Reshaping a minibinder for a rust fungus protein

The target is an integrase zinc-binding domain-containing protein from Austropuccinia psidii MF-1, possibly just one domain of it: MKTSAKNKQCGILLQLLQQKYSSPELESQLEEPWLRDYKDNKCFLIDGLLYHGEKNTSAPTIIDRDHISLILQECHDCPYMGPMSEDRTKERVASTAWCPKWEQDLSEYINNCER

The starting design is an 85-residue minibinder: SVERLFRRIFRERKREVEEVLKELGFSDEDVSHLISALMRQFMRKVKVVDEDDFEDEEAAEKKLKSMMPRFLLVMILQRLSIRNQ

Co-folded model of the target and the binder:
Amino acid sequence: MKTSAKNKQCGILLQLLQQKYSSPELESQLEEPWLRDYKDNKCFLIDGLLYHGEKNTSAPTIIDRDHISLILQECHDCPYMGPMSEDRTKERVASTAWCPKWEQDLSEYINNCER
Amino acid sequence: SVERLFRRIFRERKREVEEVLKELGFSDEDVSHLISALMRQFMRKVKVVDEDDFEDEEAAEKKLKSMMPRFLLVMILQRLSIRNQ
């Protein structure tokens, strides 16, 4: 499919969370793990922005996977301290952004830098 | 007073953020809403930092300034994804 359903996931979540009632039609358009996490109440809306995790925490902002590399660069390349370690980068990403399987992208990013 | 320091930093950069959002094609109404949302998101993150306050105001300012680009970026990326749906 040329237009990925992944590119529509944030929009579908936004519609579902703005509504006060369920929509089996919209839910059927969510792929895993988006559907599982939505049903587990791990996706929530604050001031029109989508977050993932626990409401009482410093939850990361939901993004599409197409943008994860930009976040990895921003979290890894600190202007004050130079390139961060993998653990420090992981902590910054975890507090900043979320998308499915982002930890795999981080591991690949770090491995390529260490070469 | 980390909140007071953040409000000063945000106020100093607000016009720059507004111009970036306008260049990305957001309406004036959307820009106003996103600026408010960004401020409130930052206040939530700053309150967590306040529990671990630095004694040094200069160190606190550096930490706050390093946070703004990350959270502005993720907000923009999410809004662009939704707009392009």

The binder meets the site with two helices. Helix 2 lies against the target's strand residues Ile46, Leu49 and Tyr51 and the loop residue Asp47. Helix 4 runs from the target's Tyr80, past Glu74, Thr96, Ile71 and His67, toward Cys10 and Leu14.

Every structure and outcome here is computed rather than measured. All changes are in the binder, and each mutant is built on and compared with the baseline, the best design so far.

Problem: Do Ala37→Leu and Leu77→Asn disrupt association with the target?

Solution: Yes, severely, in the prediction. Leu77 rests against the target's His67, Leu70 and Ile71. Asn77 hydrogen-bonds to His67 and the Asp64 backbone but leaves Leu70 and Ile71, probably a poor trade on a greasy patch. Leu37 presses on the target's Asp47 and may share the blame.

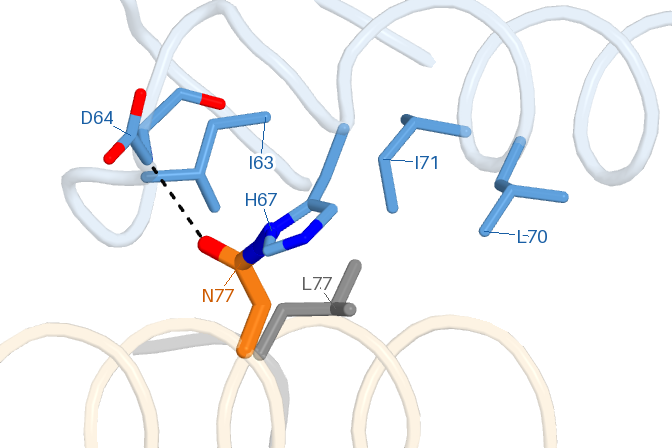
Leu77→Asn near target His67, Leu70 and Ile71, with the old side chain gray, the new one orange and target residues blue. Here and below, any dashes link polar atoms that lie close in one sampled model; a bond that most other predictions lack is treated as absent in the text.

Problem: Is the mutant with Lys62→Arg, Leu73→Phe and Ser81→Arg a stronger binder?

Solution: No, it is predicted to be far weaker. Leu73 originally fits against the target's Leu70, Ile71 and Glu74, while Lys62 touches target Tyr80 and Ser81 bonds to target Asp64. Bulkier replacements might crowd the interface, but the mutant's placement is too uncertain to tell.

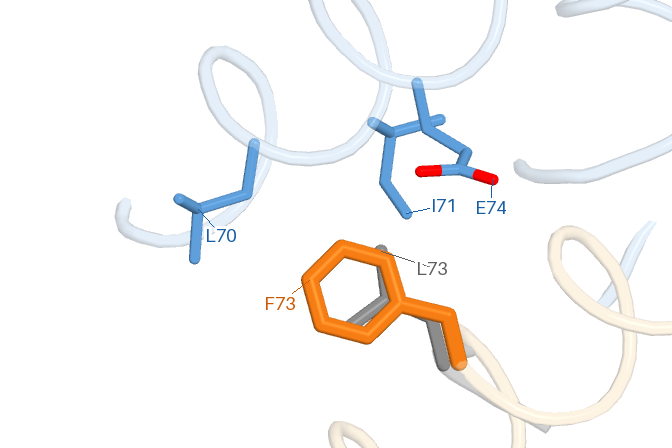
Leu73→Phe near target Leu70, Ile71 and Glu74.

Problem: Which binds more tightly, the baseline or a mutant with Ala37→His and Gln85→Asp?

Solution: The baseline is expected to. His37 reaches much further than alanine, hydrogen-bonding to the target's Asp47 and Tyr51, but the binder's Gln41 loses its bond to target Thr61. Asp85 also gives up glutamine's hold on target Asn7 and Lys8. The losses apparently outweigh the gains.

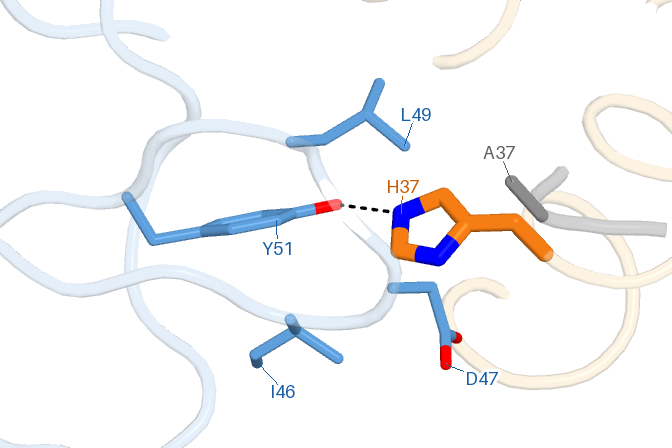
Ala37→His near target Ile46, Asp47, Leu49 and Tyr51.

Problem: With Ser66→Gly, Pro69→Ser and Val74→Ala, would the binder hold on more firmly?

Solution: Yes, the model has it holding more firmly. Gly66 leaves the target's Tyr80, and Ala74 keeps target Thr61 while shedding valine's contacts with Ile71, Thr96 and Ala97. Ser69, like proline, only grazes target Glu74. Elsewhere, the binder's His33 settles against target Asp47 and its Ser81 bonds to target His67. Smaller side chains and the removal of a proline may let helix 4 seat better, though no change is tested alone. All three enter the baseline.

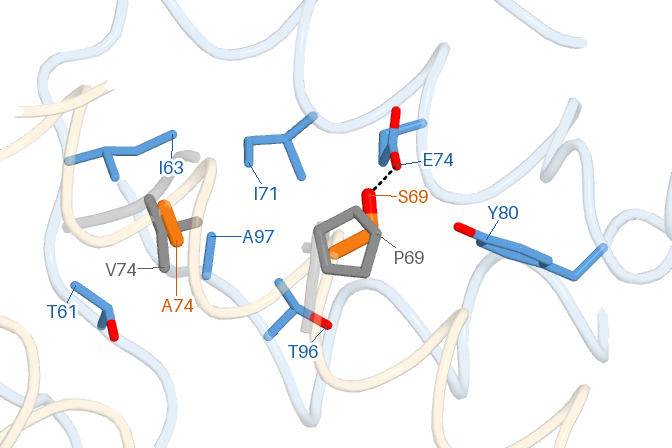
Val74→Ala and Pro69→Ser near target Thr61, Ile71, Glu74 and Thr96.

Problem: What do Met75→Phe and Ser81→Asp do to affinity?

Solution: They reduce predicted affinity. Phe75 touches the target's Leu49, as methionine does. Asp81 keeps serine's bond to target His67 but puts a negative charge beside target Asp64, a likely source of repulsion.

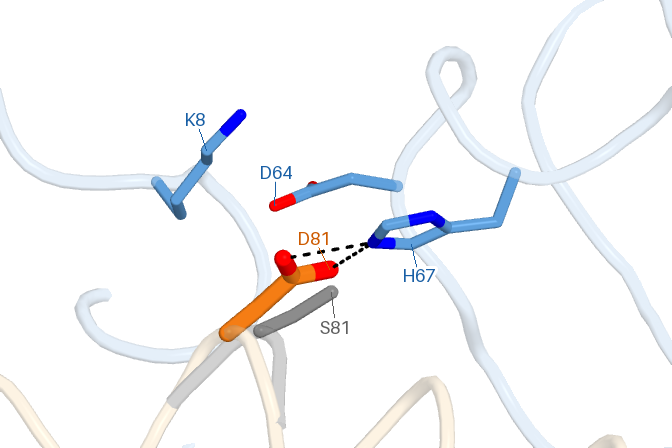
Ser81→Asp near target Asp64 and His67.

Problem: Would Lys62→Arg and Arg79→His make the binder better?

Solution: Probably not; the prediction looks worse. Arg79 lies against the target's Leu49, which the shorter histidine no longer reaches. Position 62 has only a faint brush with target Tyr80 to lose, so position 79 seems the likelier cause.

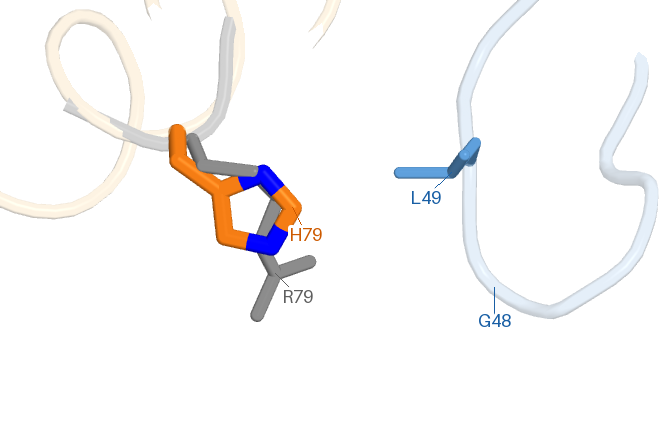
Arg79→His near target Gly48 and Leu49.

Problem: Do Arg70→Lys and Ala74→Met disrupt association?

Solution: Yes, predicted association suffers badly. Arg70 spreads across the target's Glu74, Cys75, Arg92 and Thr96, whereas lysine just skims Thr96, so positive charge alone seems no substitute. Met74 recovers the contacts valine once made, yet the binder's His33 and Gln41 lose their bonds to target Asp47 and Thr61. The extra bulk may shift the whole binder.

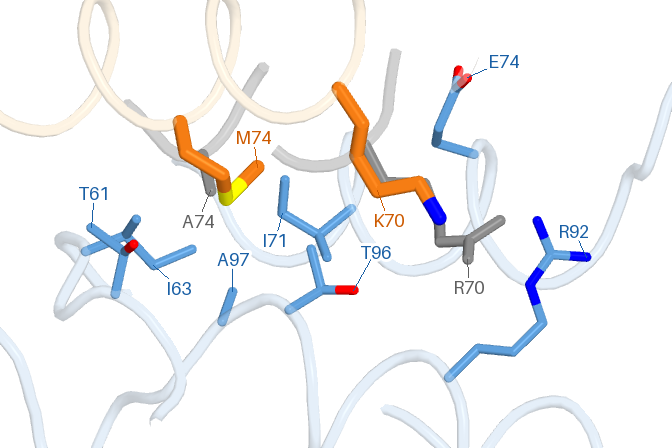
Ala74→Met and Arg70→Lys near target Thr61, Glu74, Arg92 and Thr96.

Problem: Is the mutant with His33→Arg, Gly66→Ala and Gln85→Asn a stronger binder?

Solution: No, it is modelled as weaker. Asn85 stays on the target's Lys8 and adds a bond to the Asn7 backbone, while Ala66 hardly reaches target Tyr80. The clearest loss is at position 33, where arginine abandons histidine's packing and backbone bond at target Asp47.

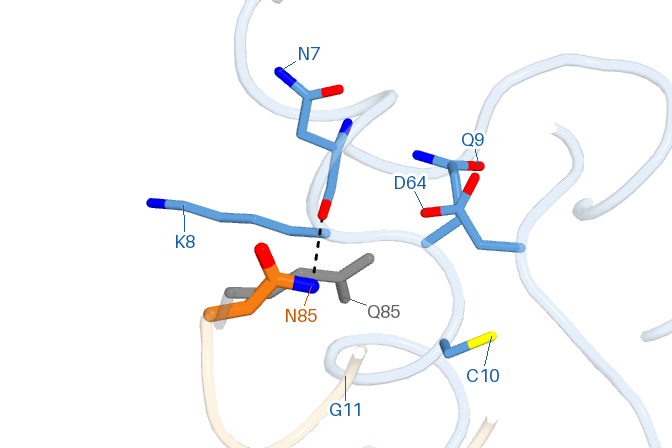
Gln85→Asn near target Asn7 and Lys8.

Problem: Which binds more tightly, the baseline or a mutant with Lys65→Arg, Arg70→Pro and Met75→Gln?

Solution: The prediction favors the baseline. Pro70 keeps arginine's contacts except target Arg92, but proline lacks the backbone hydrogen a helix needs. Gln75 trades nonpolar contact with target Leu49 for bonds to Tyr51 and Thr61, and the binder's Gln41 loses its own bond to that threonine, suggesting competition. Neither residue at position 65 steadily touches the target.

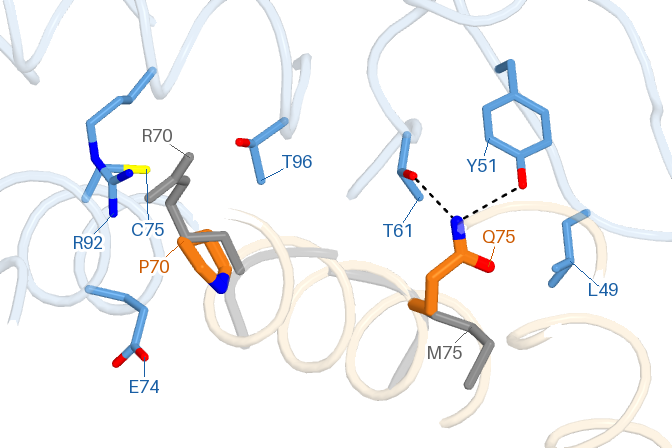
Arg70→Pro and Met75→Gln near target Leu49, Tyr51, Thr61 and Arg92.

Problem: With Ala37→Arg and Lys65→Thr, would the binder hold on more firmly?

Solution: No, less firmly, by the model. Thr65 gains contact with the target's Tyr80. However, Ala37 now nestles against target Asp47 and Leu49, and arginine only grazes Leu49, forming no salt bridge. The binder's His33 also leaves that aspartate. All three larger residues at position 37 appear in poorer mutants, suggesting limited room.

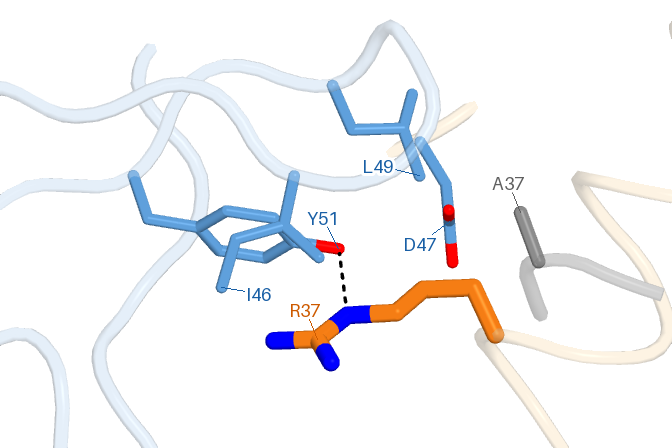
Ala37→Arg near target Asp47 and Leu49.

Problem: What do Glu16→Asp, Met43→Ala and Arg79→Ala do to affinity?

Solution: Computed affinity falls. Positions 16 and 43 make no lasting target contact before or after, though they could affect the binder's fold. Ala79, like histidine earlier, drops the contact with target Leu49, again suggesting that reach matters here.

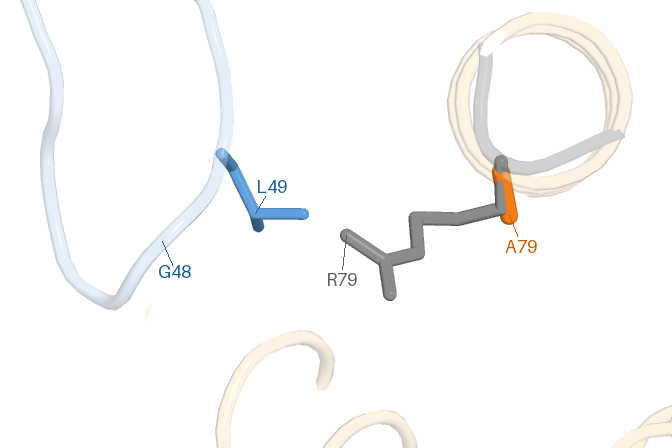
Arg79→Ala near target Gly48 and Leu49.

Problem: Would Phe54→Tyr and Ser69→Arg make the binder better?

Solution: Probably, yes; the prediction improves. Serine scarcely meets the target's Glu74, but Arg69 lies against it and forms a salt bridge. Position 54 stays off the interface, so the charge pairing is the likelier explanation, although it is not tested alone. Both changes join the baseline.

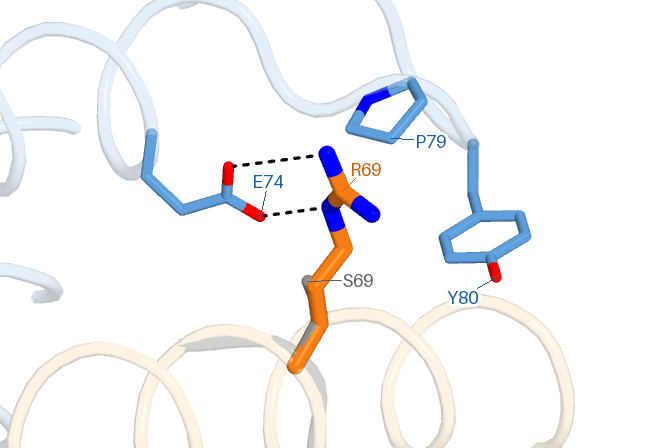
Ser69→Arg near target Glu74, Pro79 and Tyr80.

Problem: Do Arg15→Ser, Arg70→Pro and Met75→Gln disrupt association?

Solution: Yes, the predicted disruption is large. Pro70 loses the target's Arg92 and Thr96, and Gln75 again exchanges target Leu49 for Tyr51 and Thr61. The binder's His33 and Ala37 both come away from target Asp47. Position 15 has no steady target contact either way.

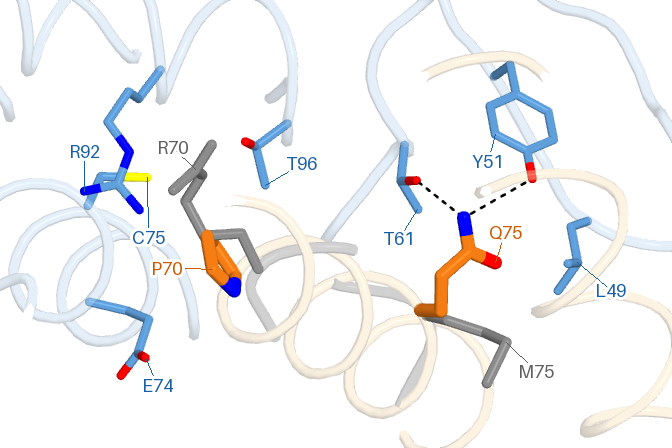
Arg70→Pro and Met75→Gln near target Leu49, Tyr51, Arg92 and Thr96.

Problem: Is the mutant with only Arg70→Pro and Met75→Gln a stronger binder?

Solution: No, it is predicted to be much weaker, so this pair does harm without the change at position 15. Of arginine's partners, Pro70 retains only target Glu74. Gln75 makes the same polar bonds, which apparently cannot compensate.

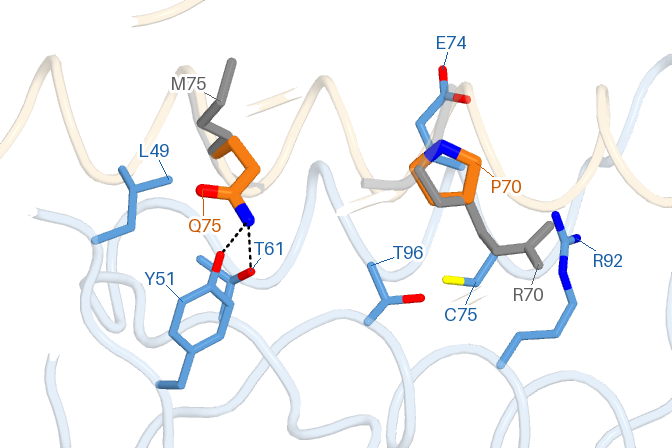
Arg70→Pro and Met75→Gln near target Tyr51, Thr61 and Glu74.

Problem: Which binds more tightly, the baseline or a mutant with Lys65→Arg, Arg69→Ser and Arg70→Pro?

Solution: The baseline, by a wide computed margin. Position 65 touches the target's Tyr80 either way. Ser69 forfeits the salt bridge to target Glu74, Pro70 leaves target Arg92, and the binder's Arg44 loses target Ile46 and Tyr51. Keeping Met75 does not rescue this proline mutant.

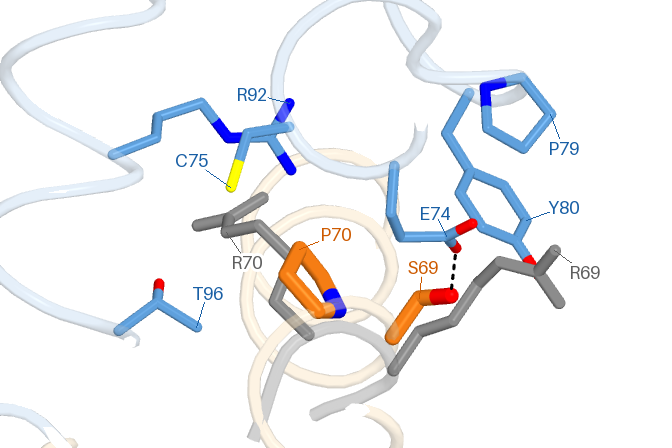
Arg70→Pro and Arg69→Ser near target Glu74, Arg92 and Thr96.

Problem: With Arg70→Pro and Arg79→Leu, would the binder hold on more firmly?

Solution: No, the model has it holding far less firmly. Leu79 preserves the contact with target Leu49, while Pro70 keeps only target Glu74. That points to the proline, and suggests Arg70 earns its place despite sitting near the target's positively charged Arg92.

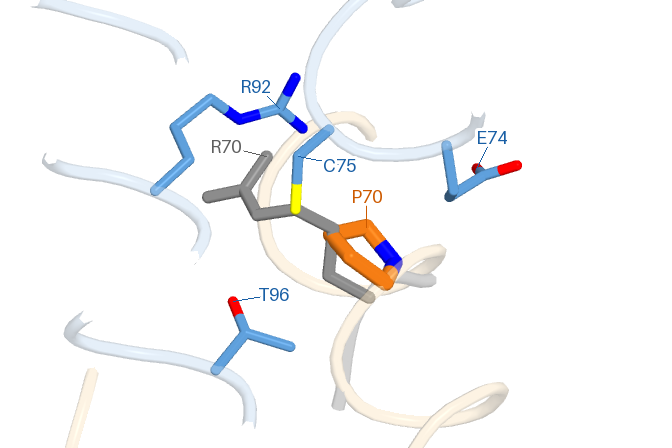
Arg70→Pro near target Glu74, Cys75, Arg92 and Thr96.

Problem: What do Ser81→Pro and Gln85→Lys do to affinity?

Solution: They lower predicted affinity. Pro81 loses serine's bonds to the target's Asp64 and His67, and Lys85 loses glutamine's bonds to the backbone of target Lys8 and Gly11. Between them, the binder's Ile82 lifts off target Cys10 and Leu14, as though the helix end has come loose.

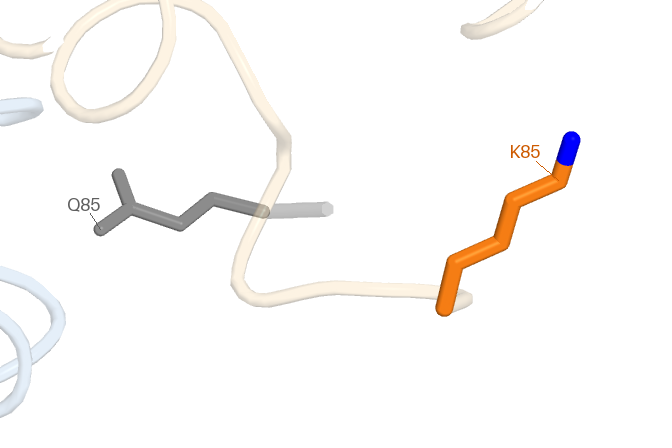
Gln85→Lys, with the old binder laid onto the new pose and no target residue close enough to draw.

The best design carries Phe54→Tyr, Ser66→Gly, Pro69→Arg and Val74→Ala. It is predicted to be far better than the start, with a confidently modelled interface: SVERLFRRIFRERKREVEEVLKELGFSDEDVSHLISALMRQFMRKVKVVDEDDYEDEEAAEKKLKGMMRRFLLAMILQRLSIRNQ

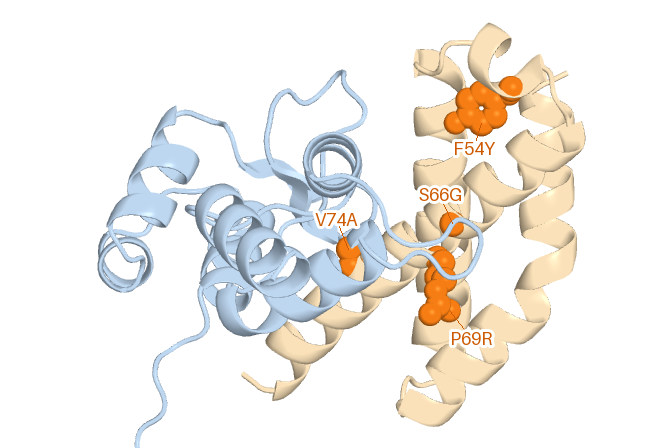
The final complex, target pale blue and binder pale orange, with side chains that differ from the start as orange spheres.

So what does this target want? On helix 4, the predictions favor a nonpolar center: Leu73 and Leu77 against target Ile71, Phe71 on target Thr96, Met75 on target Leu49, and a small Ala74 at target Thr61. Arg69 pairs with target Glu74, Arg70 covers the surface from there to Thr96, and the long Arg79 reaches target Leu49. The binder's Gln78, Ser81 and Gln85 supply neutral hydrogen bonds, while its Ile82 covers target Cys10 and Leu14.

On helix 2, they favor His33, a small Ala37 and a positive Arg40 around target Asp47, with Gln41 and Arg44 bonding to target Thr61 and Tyr51 respectively.

They disfavor proline at binder positions 70 and 81, bulk at 37 and 74, polar replacements at 75 and 77, and an acid beside target Asp64. Because the changes come in groups, these preferences are inferences, but repeatedly a new local contact fails to pay off when the binder loses its grip elsewhere.